Designing a nanobody against an archaeal exosome protein

A phenylalanine sits on one of the target's strands, its ring flanked by a glutamate and a histidine. The target is an exosome protein from Euryarchaeota, possibly a single domain of it, and the binder is a nanobody. All structures and binding changes here are predictions from a model of the interface, not measurements.

Target sequence: MNPFGIAWIQIETFSHATEDIEKVKSLLSKFFSFEVTYNINKTYGHFGNEINIVTVELSRNKEIKDFISNFISIIDKAHVLETLERRLDEDGILFVRMNKERVYNDDFTIDDNGDILISMKFVTYPKSREKVIENGKLLFSN

Starting nanobody: QVQLVETGGGLVQPGGSLRLSCTASGFSFSRFTTTWYRQAPGKQRELVAVIIFLEDETNYTDSVRGRFTISRDNTKNMVYLQMNSLKPEDTAVYYCNVIFLKSWGQGTQVTVSS

Predicted complex (target, then binder):
């Protein structure tokens, strides 16, 4: 187990058929200091109707640690702390959203209506919501 | 433990309707993109419908557009696939999934035949 108690991290966004998928990968790459696999799930449709779901999934402890080190260096930690309990669901999954266009321009402002979804699964043994909240606070306090 | 269970399949005549349900344990659908897939015998699993985490935007494969509707009920923690005007070509096992799940449920069989 990594020191954060995080079992997996997922970043998800989507693109419409007219959007350059390589630009989407490029903006997502800004969250990683290492090479990642981009999973693309296409919906089939007429011209202009296609939606591509683009994801990166991290489950290896080294990748999770490296991602977190970068992530806490670029986000507004105080904002996450102030809203932490709202962002942690009853299943221990923390959610943060951002805007693709802003990220493309190196702006990592949290946007709860944004089209990038970052999810992190916290686990504790034994299972405890209070401990999950505590771990989230520790992560974003420093 | 996270699990998805598909229900609502059955045998129906062409032109009929079925409503599939996807129920979840161990997480909430309200924040995740959810997809319906189907797999006919001898074919690869194909995406049928998607409901996106952002504003519940939906999309469909062309062969079902206008006939199938994906929807989400966050108060019941359920995702649905309403299937109307069913055709023999829609015969398949239907699965729901969220991207972070690495495994598939058992699916629910839909059979459209006269």
């Amino acid at each position: 187990m990594n020191p954060f108690g995080i079992a997996w991290i997922q970043i998800e966004t989507f693109s419409h058929a007219t959007e350059d998928i390589e630009k989407v990968k490029s903006l997502l790459s800004k969250f990683f200091s290492f090479e990642v696999t981009y999973n693309i799930n296409k919906t089939y449709g007429h011209f202009g109707n296609e939606i591509n779901i683009v994801t990166v999934e991290l489950s290896r402890n080294k990748e999770i640690k490296d991602f977190i080190s970068n992530f806490i260096s670029i986000i507004d930690k105080a904002h996450v702390l102030e809203t932490l309990e709202r962002r942690l669901d009853e299943d221990g999954i923390l959610f943060v959203r951002m805007n693709k266009e802003r990220v493309y321009n190196d702006d990592f402002t949290i946007d709860d209506n944004g089209d990038i979804l970052i999810s992190m699964k916290f686990v504790t043994y034994p299972k405890s919501r209070e401990k999950v909240i505590e771990n989230g606070k520790l992560l974003f306090s420093n | 433990q996270v699990q998805l269970v598909e229900t609502g399949g059955g045998l129906v005549q062409p032109g009929g309707s079925l409503r599939l349900s996807c129920t979840a344990s161990g997480f909430s659908f309200s924040r995740f993109t959810t997809t319906w897939y189907r797999q006919a015998p001898g074919k690869q699993r194909e995406l049928v419908a998607v409901i996106i985490f952002l504003e519940d935007e939906t999309n469909y494969t062309d062969s079902v557009r206008g006939r199938f509707t994906i929807s989400r009920d966050n108060t019941k923690n359920m995702v649905y696939l309403q299937m109307n005007s069913l055709k023999p070509e829609d015969t398949a096992v239907y699965y729901c999934n969220v991207i972070f799940l690495k495994s598939w449920g058992q699916g629910t069989q839909v059979t459209v035949s006269s």

Numbering runs sequentially along each chain and follows no antibody scheme. The phenylalanine is target Phe14. Binder Ile52, Phe53 and Leu54, in CDR2, gather around it, while CDR1 lies over target Ile93 and Phe95 and CDR3 reaches target Trp8, Gln10 and Thr55. Each mutant is built on the best binder so far, the baseline, and compared with it.

The first mutant, T33R with E57T, is predicted to bind the target far worse. Binder Thr33 hydrogen bonds to target Glu12, and binder Glu57 rests on target Ile51. Arginine might seem a natural partner for a glutamate, but it may be too long for a place threonine already fits. The mutant cannot be placed reliably, and either mutation could be responsible.

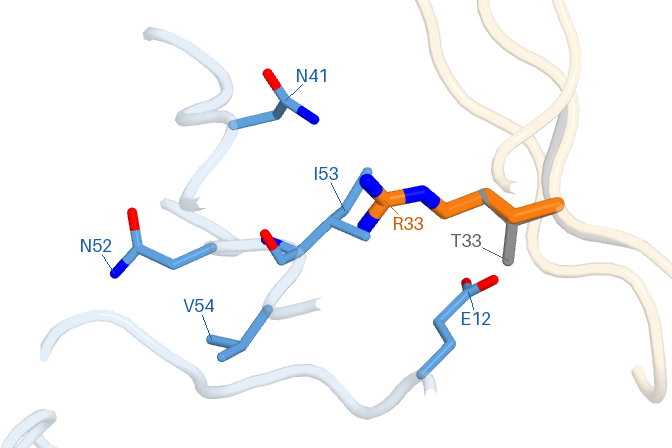
T33R near target Glu12 and Ile53, with the mutant laid onto the earlier pose; old side chains are gray, new ones orange and target residues blue. Here and below, any dashes link polar atoms that lie close in one sampled model; the text counts only contacts that most of the models share.

Carrying S28I, the binder is predicted to be impaired in binding. Ser28, in CDR1, only grazes target Asp91, and the mutant has no dependable pose. So faint a contact does not explain the loss, though an acidic loop may be a poor neighbor for isoleucine.

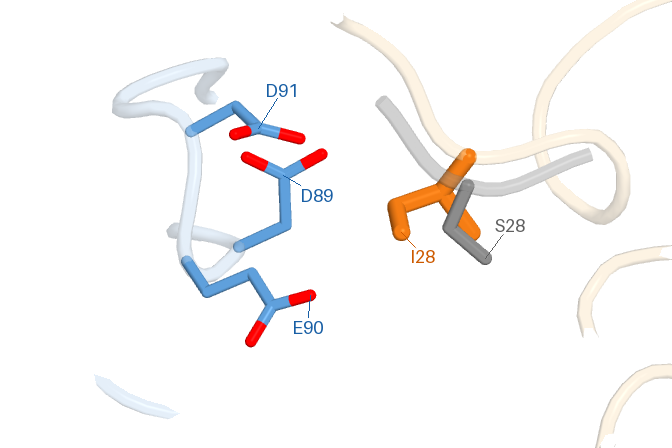
S28I beside target Asp89, Glu90 and Asp91.

Predicted binding after R31K is about the same. Lysine lies against target Phe95 as arginine does, suggesting that this CDR1 contact needs nothing peculiar to arginine.

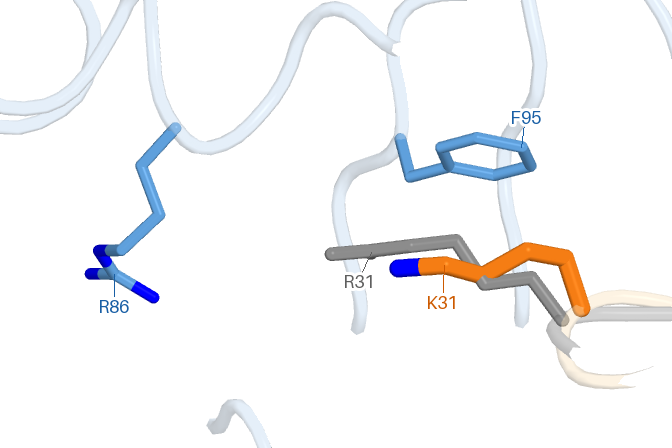
R31K with target Arg86 and Phe95.

In this binder, R31E with N59Y hardly alters predicted binding. Binder residue 31 leaves target Phe95 for a backbone hydrogen bond to target Arg97. In CDR2, Asn59 hydrogen bonds to target Thr43 and the Asn49 backbone, whereas tyrosine packs against target Tyr44, Gly45 and Ile51. The pose shifts, and gains and losses appear to cancel.

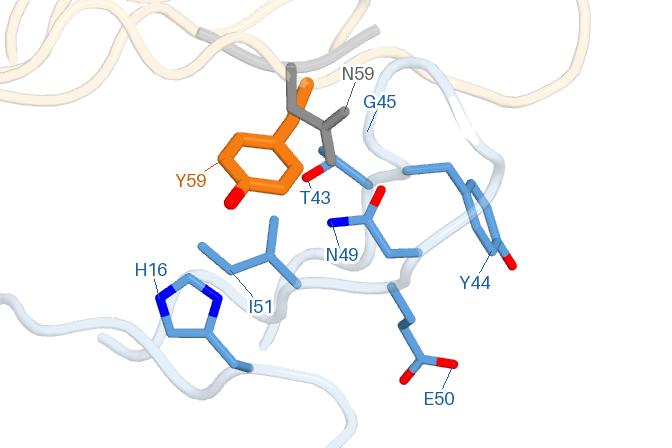
N59Y among target Thr43, Tyr44, Gly45 and Ile51.

L54M makes the binder engage the target no differently in the model. Methionine, another flexible nonpolar side chain, keeps leucine's contacts with target Phe14 and Asp115.

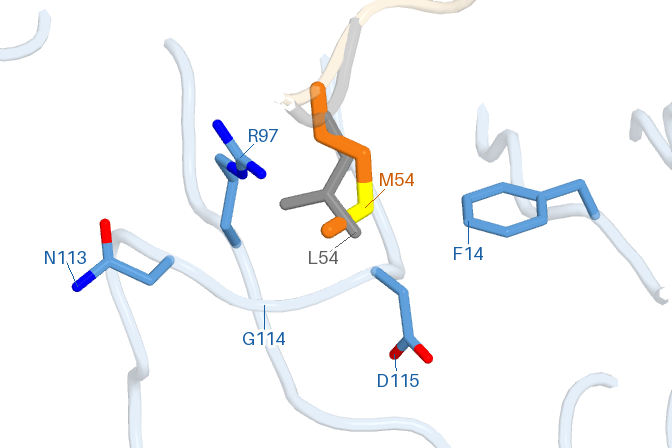
L54M near target Phe14 and Asp115.

With G26Y and N59L, the binder is essentially unchanged in predicted binding. Tyrosine in CDR1 only brushes target Asp91, as glycine does. Binder Leu59 gives up asparagine's hydrogen bonds but lies against target Thr43, Tyr44, Ile51 and Ile53, so nonpolar contact may compensate.

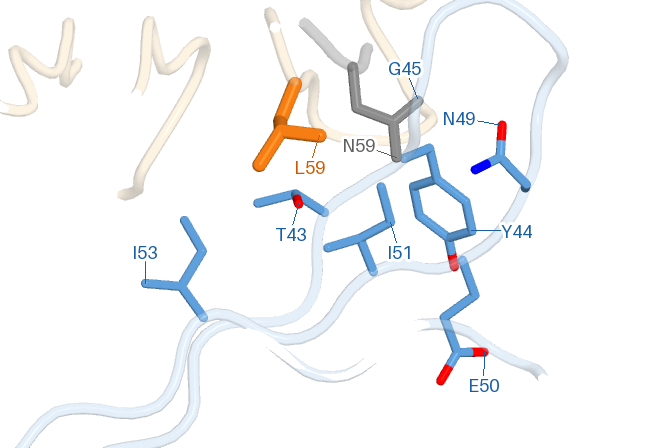
N59L with target Thr43, Tyr44, Ile51 and Ile53.

Computed binding after N59F and I99K is much the same. Binder Phe59 covers target Thr43, Tyr44, Gly45 and Ile51, again exchanging hydrogen bonds for packing. In CDR3, Lys99 keeps isoleucine's contact with target Thr55 but loses target Ile53. The starting design remains the baseline.

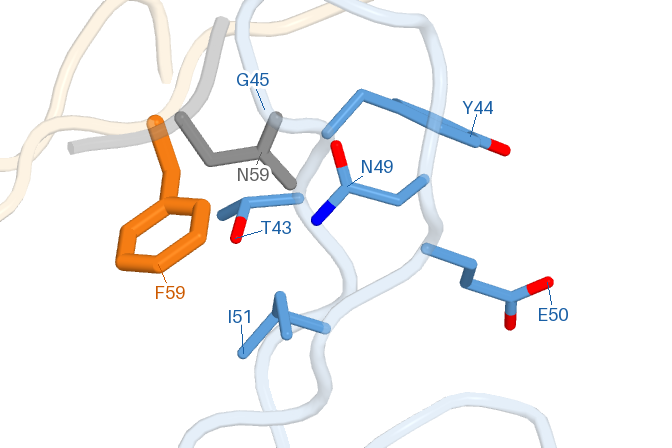
N59F against target Thr43, Tyr44, Gly45 and Ile51.

Together, F53T and L54S sharply reduce predicted binding. Binder Phe53 nestles among target Glu12, Phe14, Arg97, Asp115, Ile116 and Leu117, with Leu54 alongside. Two small polar side chains probably cannot fill that space, and the model finds no convincing pose.

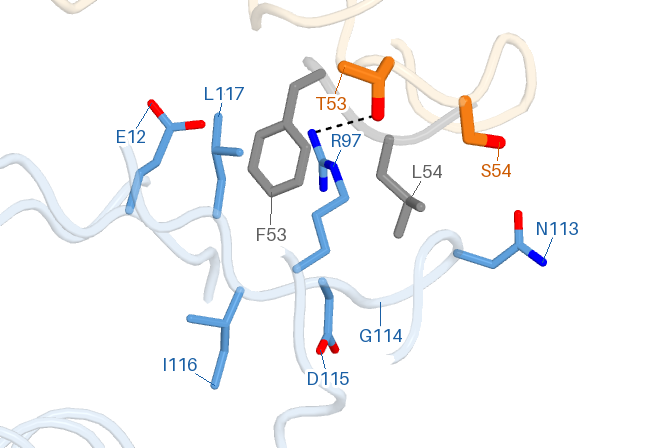
F53T and L54S near target Glu12, Arg97, Asp115 and Leu117.

R31L with E57Y makes the nanobody bind far worse in the prediction. The original side chains touch target Phe95 and Ile51, respectively, and the mutant has no reliable pose. Both targets of contact are hydrophobic, so the loss is not readily explained. Since position 31 accepts either charge, suspicion leans toward position 57, without proof.

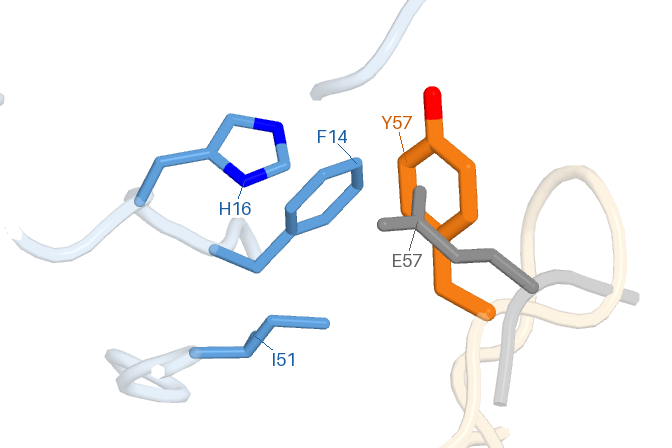
E57Y near target Phe14, His16 and Ile51.

Carrying R31K and F53H, the binder is severely impaired in modelled binding, with no trustworthy pose. R31K alone is neutral, which points to F53H. Histidine keeps a ring but is smaller and more polar, probably a poor match for target Phe14 and Leu117.

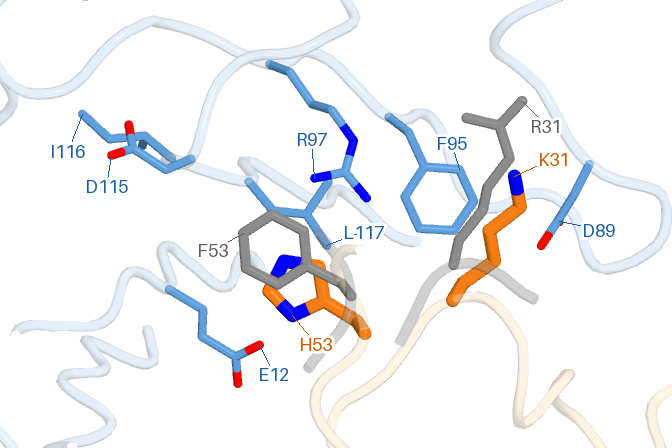
F53H and R31K with target Glu12, Phe95, Arg97 and Leu117.

Predicted binding after I52F and F100A is stronger, and this mutant becomes the baseline. Binder Phe52 keeps isoleucine's contacts with target Phe14 and Ile53 and adds Ile51. Binder Phe100 lies on target Trp8 and Gln10, whereas Ala100, in a shifted pose, meets target Phe95 and Leu117. Removing the ring may let CDR3 settle differently, although neither mutation is tested alone. Binder Arg31 now lies near target Arg97, a like charge.

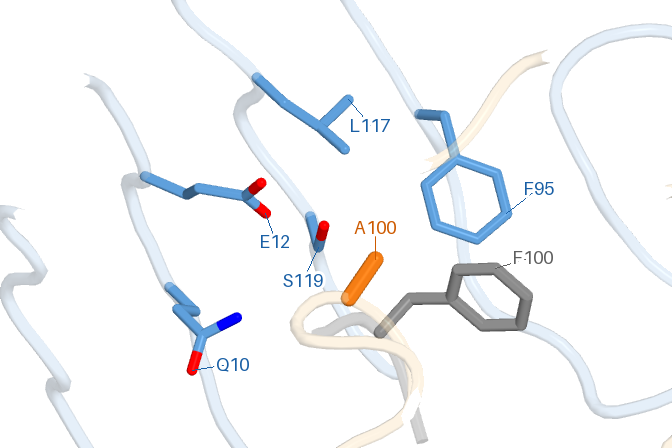
F100A near target Gln10, Phe95 and Leu117, with the old binder laid onto the new pose.

In this binder, F53W with N59E reduces predicted binding. Tryptophan keeps target Arg97 but trades Asp115 for the loop residues Asn113 and Gly114, perhaps because it is too large to sit in the same place. Binder Glu59 loses asparagine's hydrogen bond to target Thr43 and packs only against Ile51. Either change could be costly.

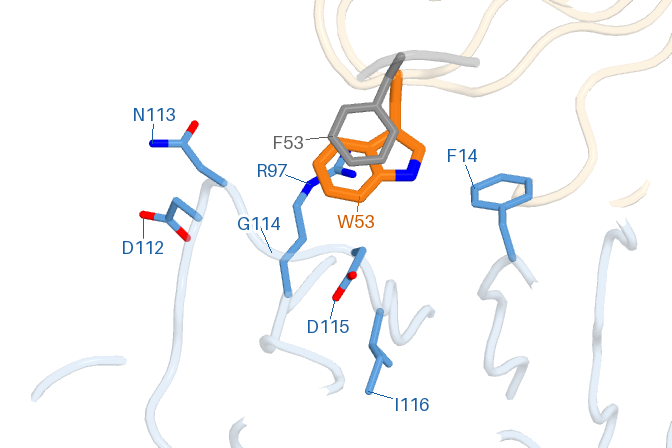
F53W with target Arg97, Asn113, Gly114 and Asp115.

I99L with L101P makes the binder hold the target less well in the model. Binder Leu99 still touches target Glu12 and adds Thr55, but lacks isoleucine's backbone hydrogen bond to target Gln10. Binder Pro101 packs against target Trp8, which leucine only skims. Proline restricts the backbone and may disturb CDR3; the pose shifts, restoring some starting contacts.

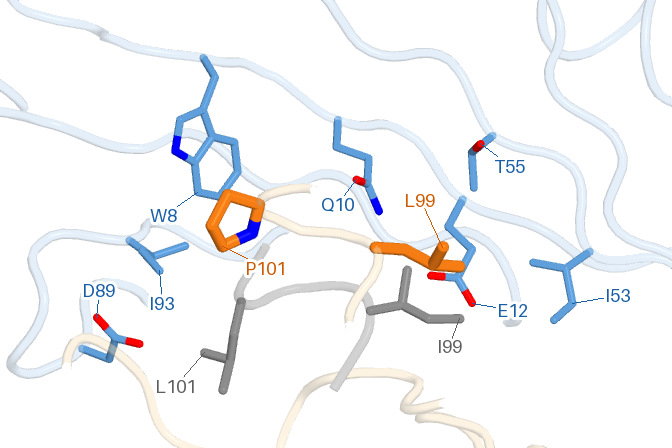
I99L and L101P near target Trp8, Gln10, Glu12 and Thr55.

Carrying R31S and N59T, the binder is improved in predicted binding, and both mutations join the baseline. Binder Ser31 loses hydrogen bonds to target Asp112 and Asn113, but keeps the backbone bond to target Arg97 without placing a positive charge beside it. Binder Thr59 preserves the hydrogen bond to target Thr43 and adds Gly45 to its packing. Relieved repulsion and a closer fit are both plausible explanations.

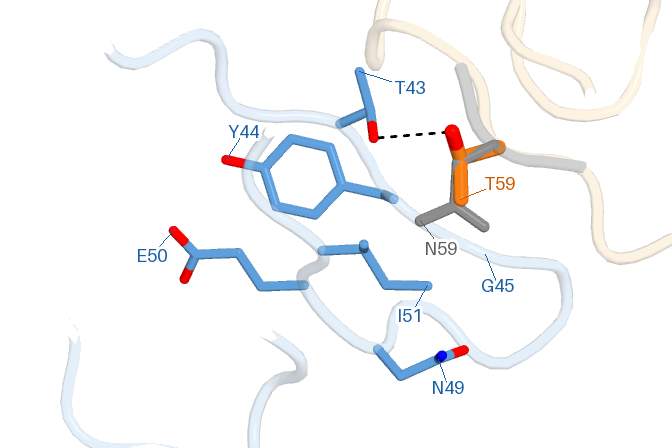
N59T among target Thr43, Tyr44, Gly45 and Ile51.

Modelled binding after L54F is about the same. Binder Leu54 now touches target Asn113, while phenylalanine reaches target Phe14, Gly114 and Asp115. Binder Thr33 regains its bond to target Glu12, but binder Ser31 loses its bond to Arg97. The exchange seems even, so leucine stays.

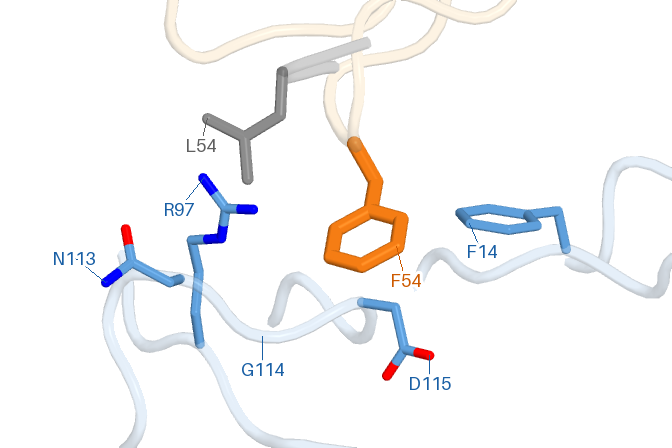
L54F with target Phe14, Asn113, Gly114 and Asp115.

In this binder, F52L boosts predicted binding, giving a new baseline. Leucine keeps target Phe14 and gives up Ile51 and Ile53. Meanwhile binder Phe53 returns to target Glu12 and Phe14, and binder Thr33 hydrogen bonds to Glu12. The smaller side chain apparently lets its neighbors sit better, so a residue can help while touching less.

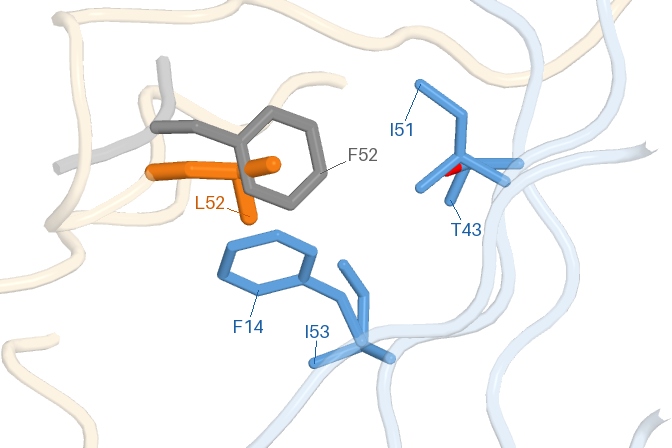
F52L with target Phe14, Ile51 and Ile53.

E57V with L101F is predicted to make the nanobody bind worse. Binder Glu57 hydrogen bonds to target His16 and packs against it and Ile51, while valine scarcely reaches Ile51. Binder Phe101 touches target Ile93 and Phe95 just as leucine does. Binder Phe53 also loses target Glu12, Phe14 and Asp115. The missing hydrogen bond is a likely contributor, but the larger ring may share the blame.

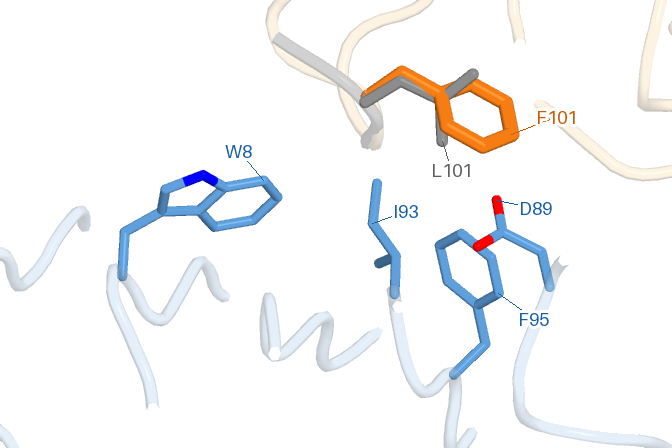
L101F near target Ile93 and Phe95.

The best design overall carries R31S, I52L, N59T and F100A. It is predicted to bind far better than the start, with a confidently modelled interface.

Final nanobody: QVQLVETGGGLVQPGGSLRLSCTASGFSFSSFTTTWYRQAPGKQRELVAVILFLEDETTYTDSVRGRFTISRDNTKNMVYLQMNSLKPEDTAVYYCNVIALKSWGQGTQVTVSS

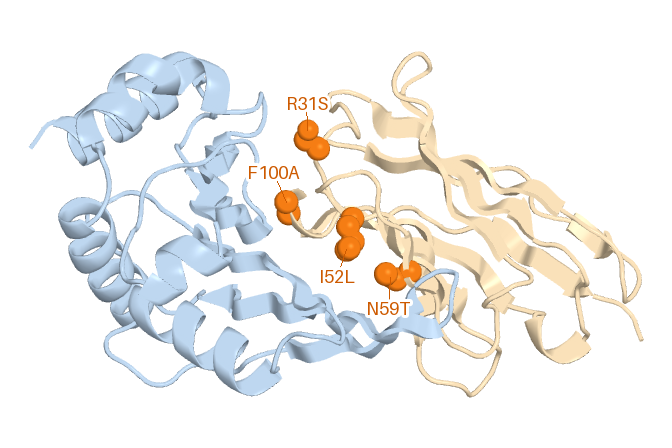
The final complex, with the target pale blue, the binder pale orange and side chains that differ from the start as orange spheres.

For this target, the predictions favor a nonpolar CDR2 cluster around target Phe14: leucine at binder position 52, phenylalanine at 53, and leucine, methionine or phenylalanine at 54. They favor polar partners around it, with binder Thr33 bonding to target Glu12, binder Glu57 to target His16 and binder Thr59 to target Thr43, although 59 also tolerates larger hydrophobic residues. A small, neutral serine suits binder position 31.

Binder Phe32, Ala100 and Leu101 cover the hydrophobic patch of target Ile93, Phe95 and Leu117. The backbones of binder Ile99 and Ala100 bond to target Gln10 and Ser119, and binder Lys102 forms a salt bridge with the target's Glu57.

The predictions argue against isoleucine at binder position 28 and against replacing Phe53. They also discourage arginine at 33, glutamate at 59, losing Glu57, and proline or phenylalanine at 101, though these warnings all come from paired mutations. Side chains that fit and leave their neighbors well seated appear to serve better than added bulk.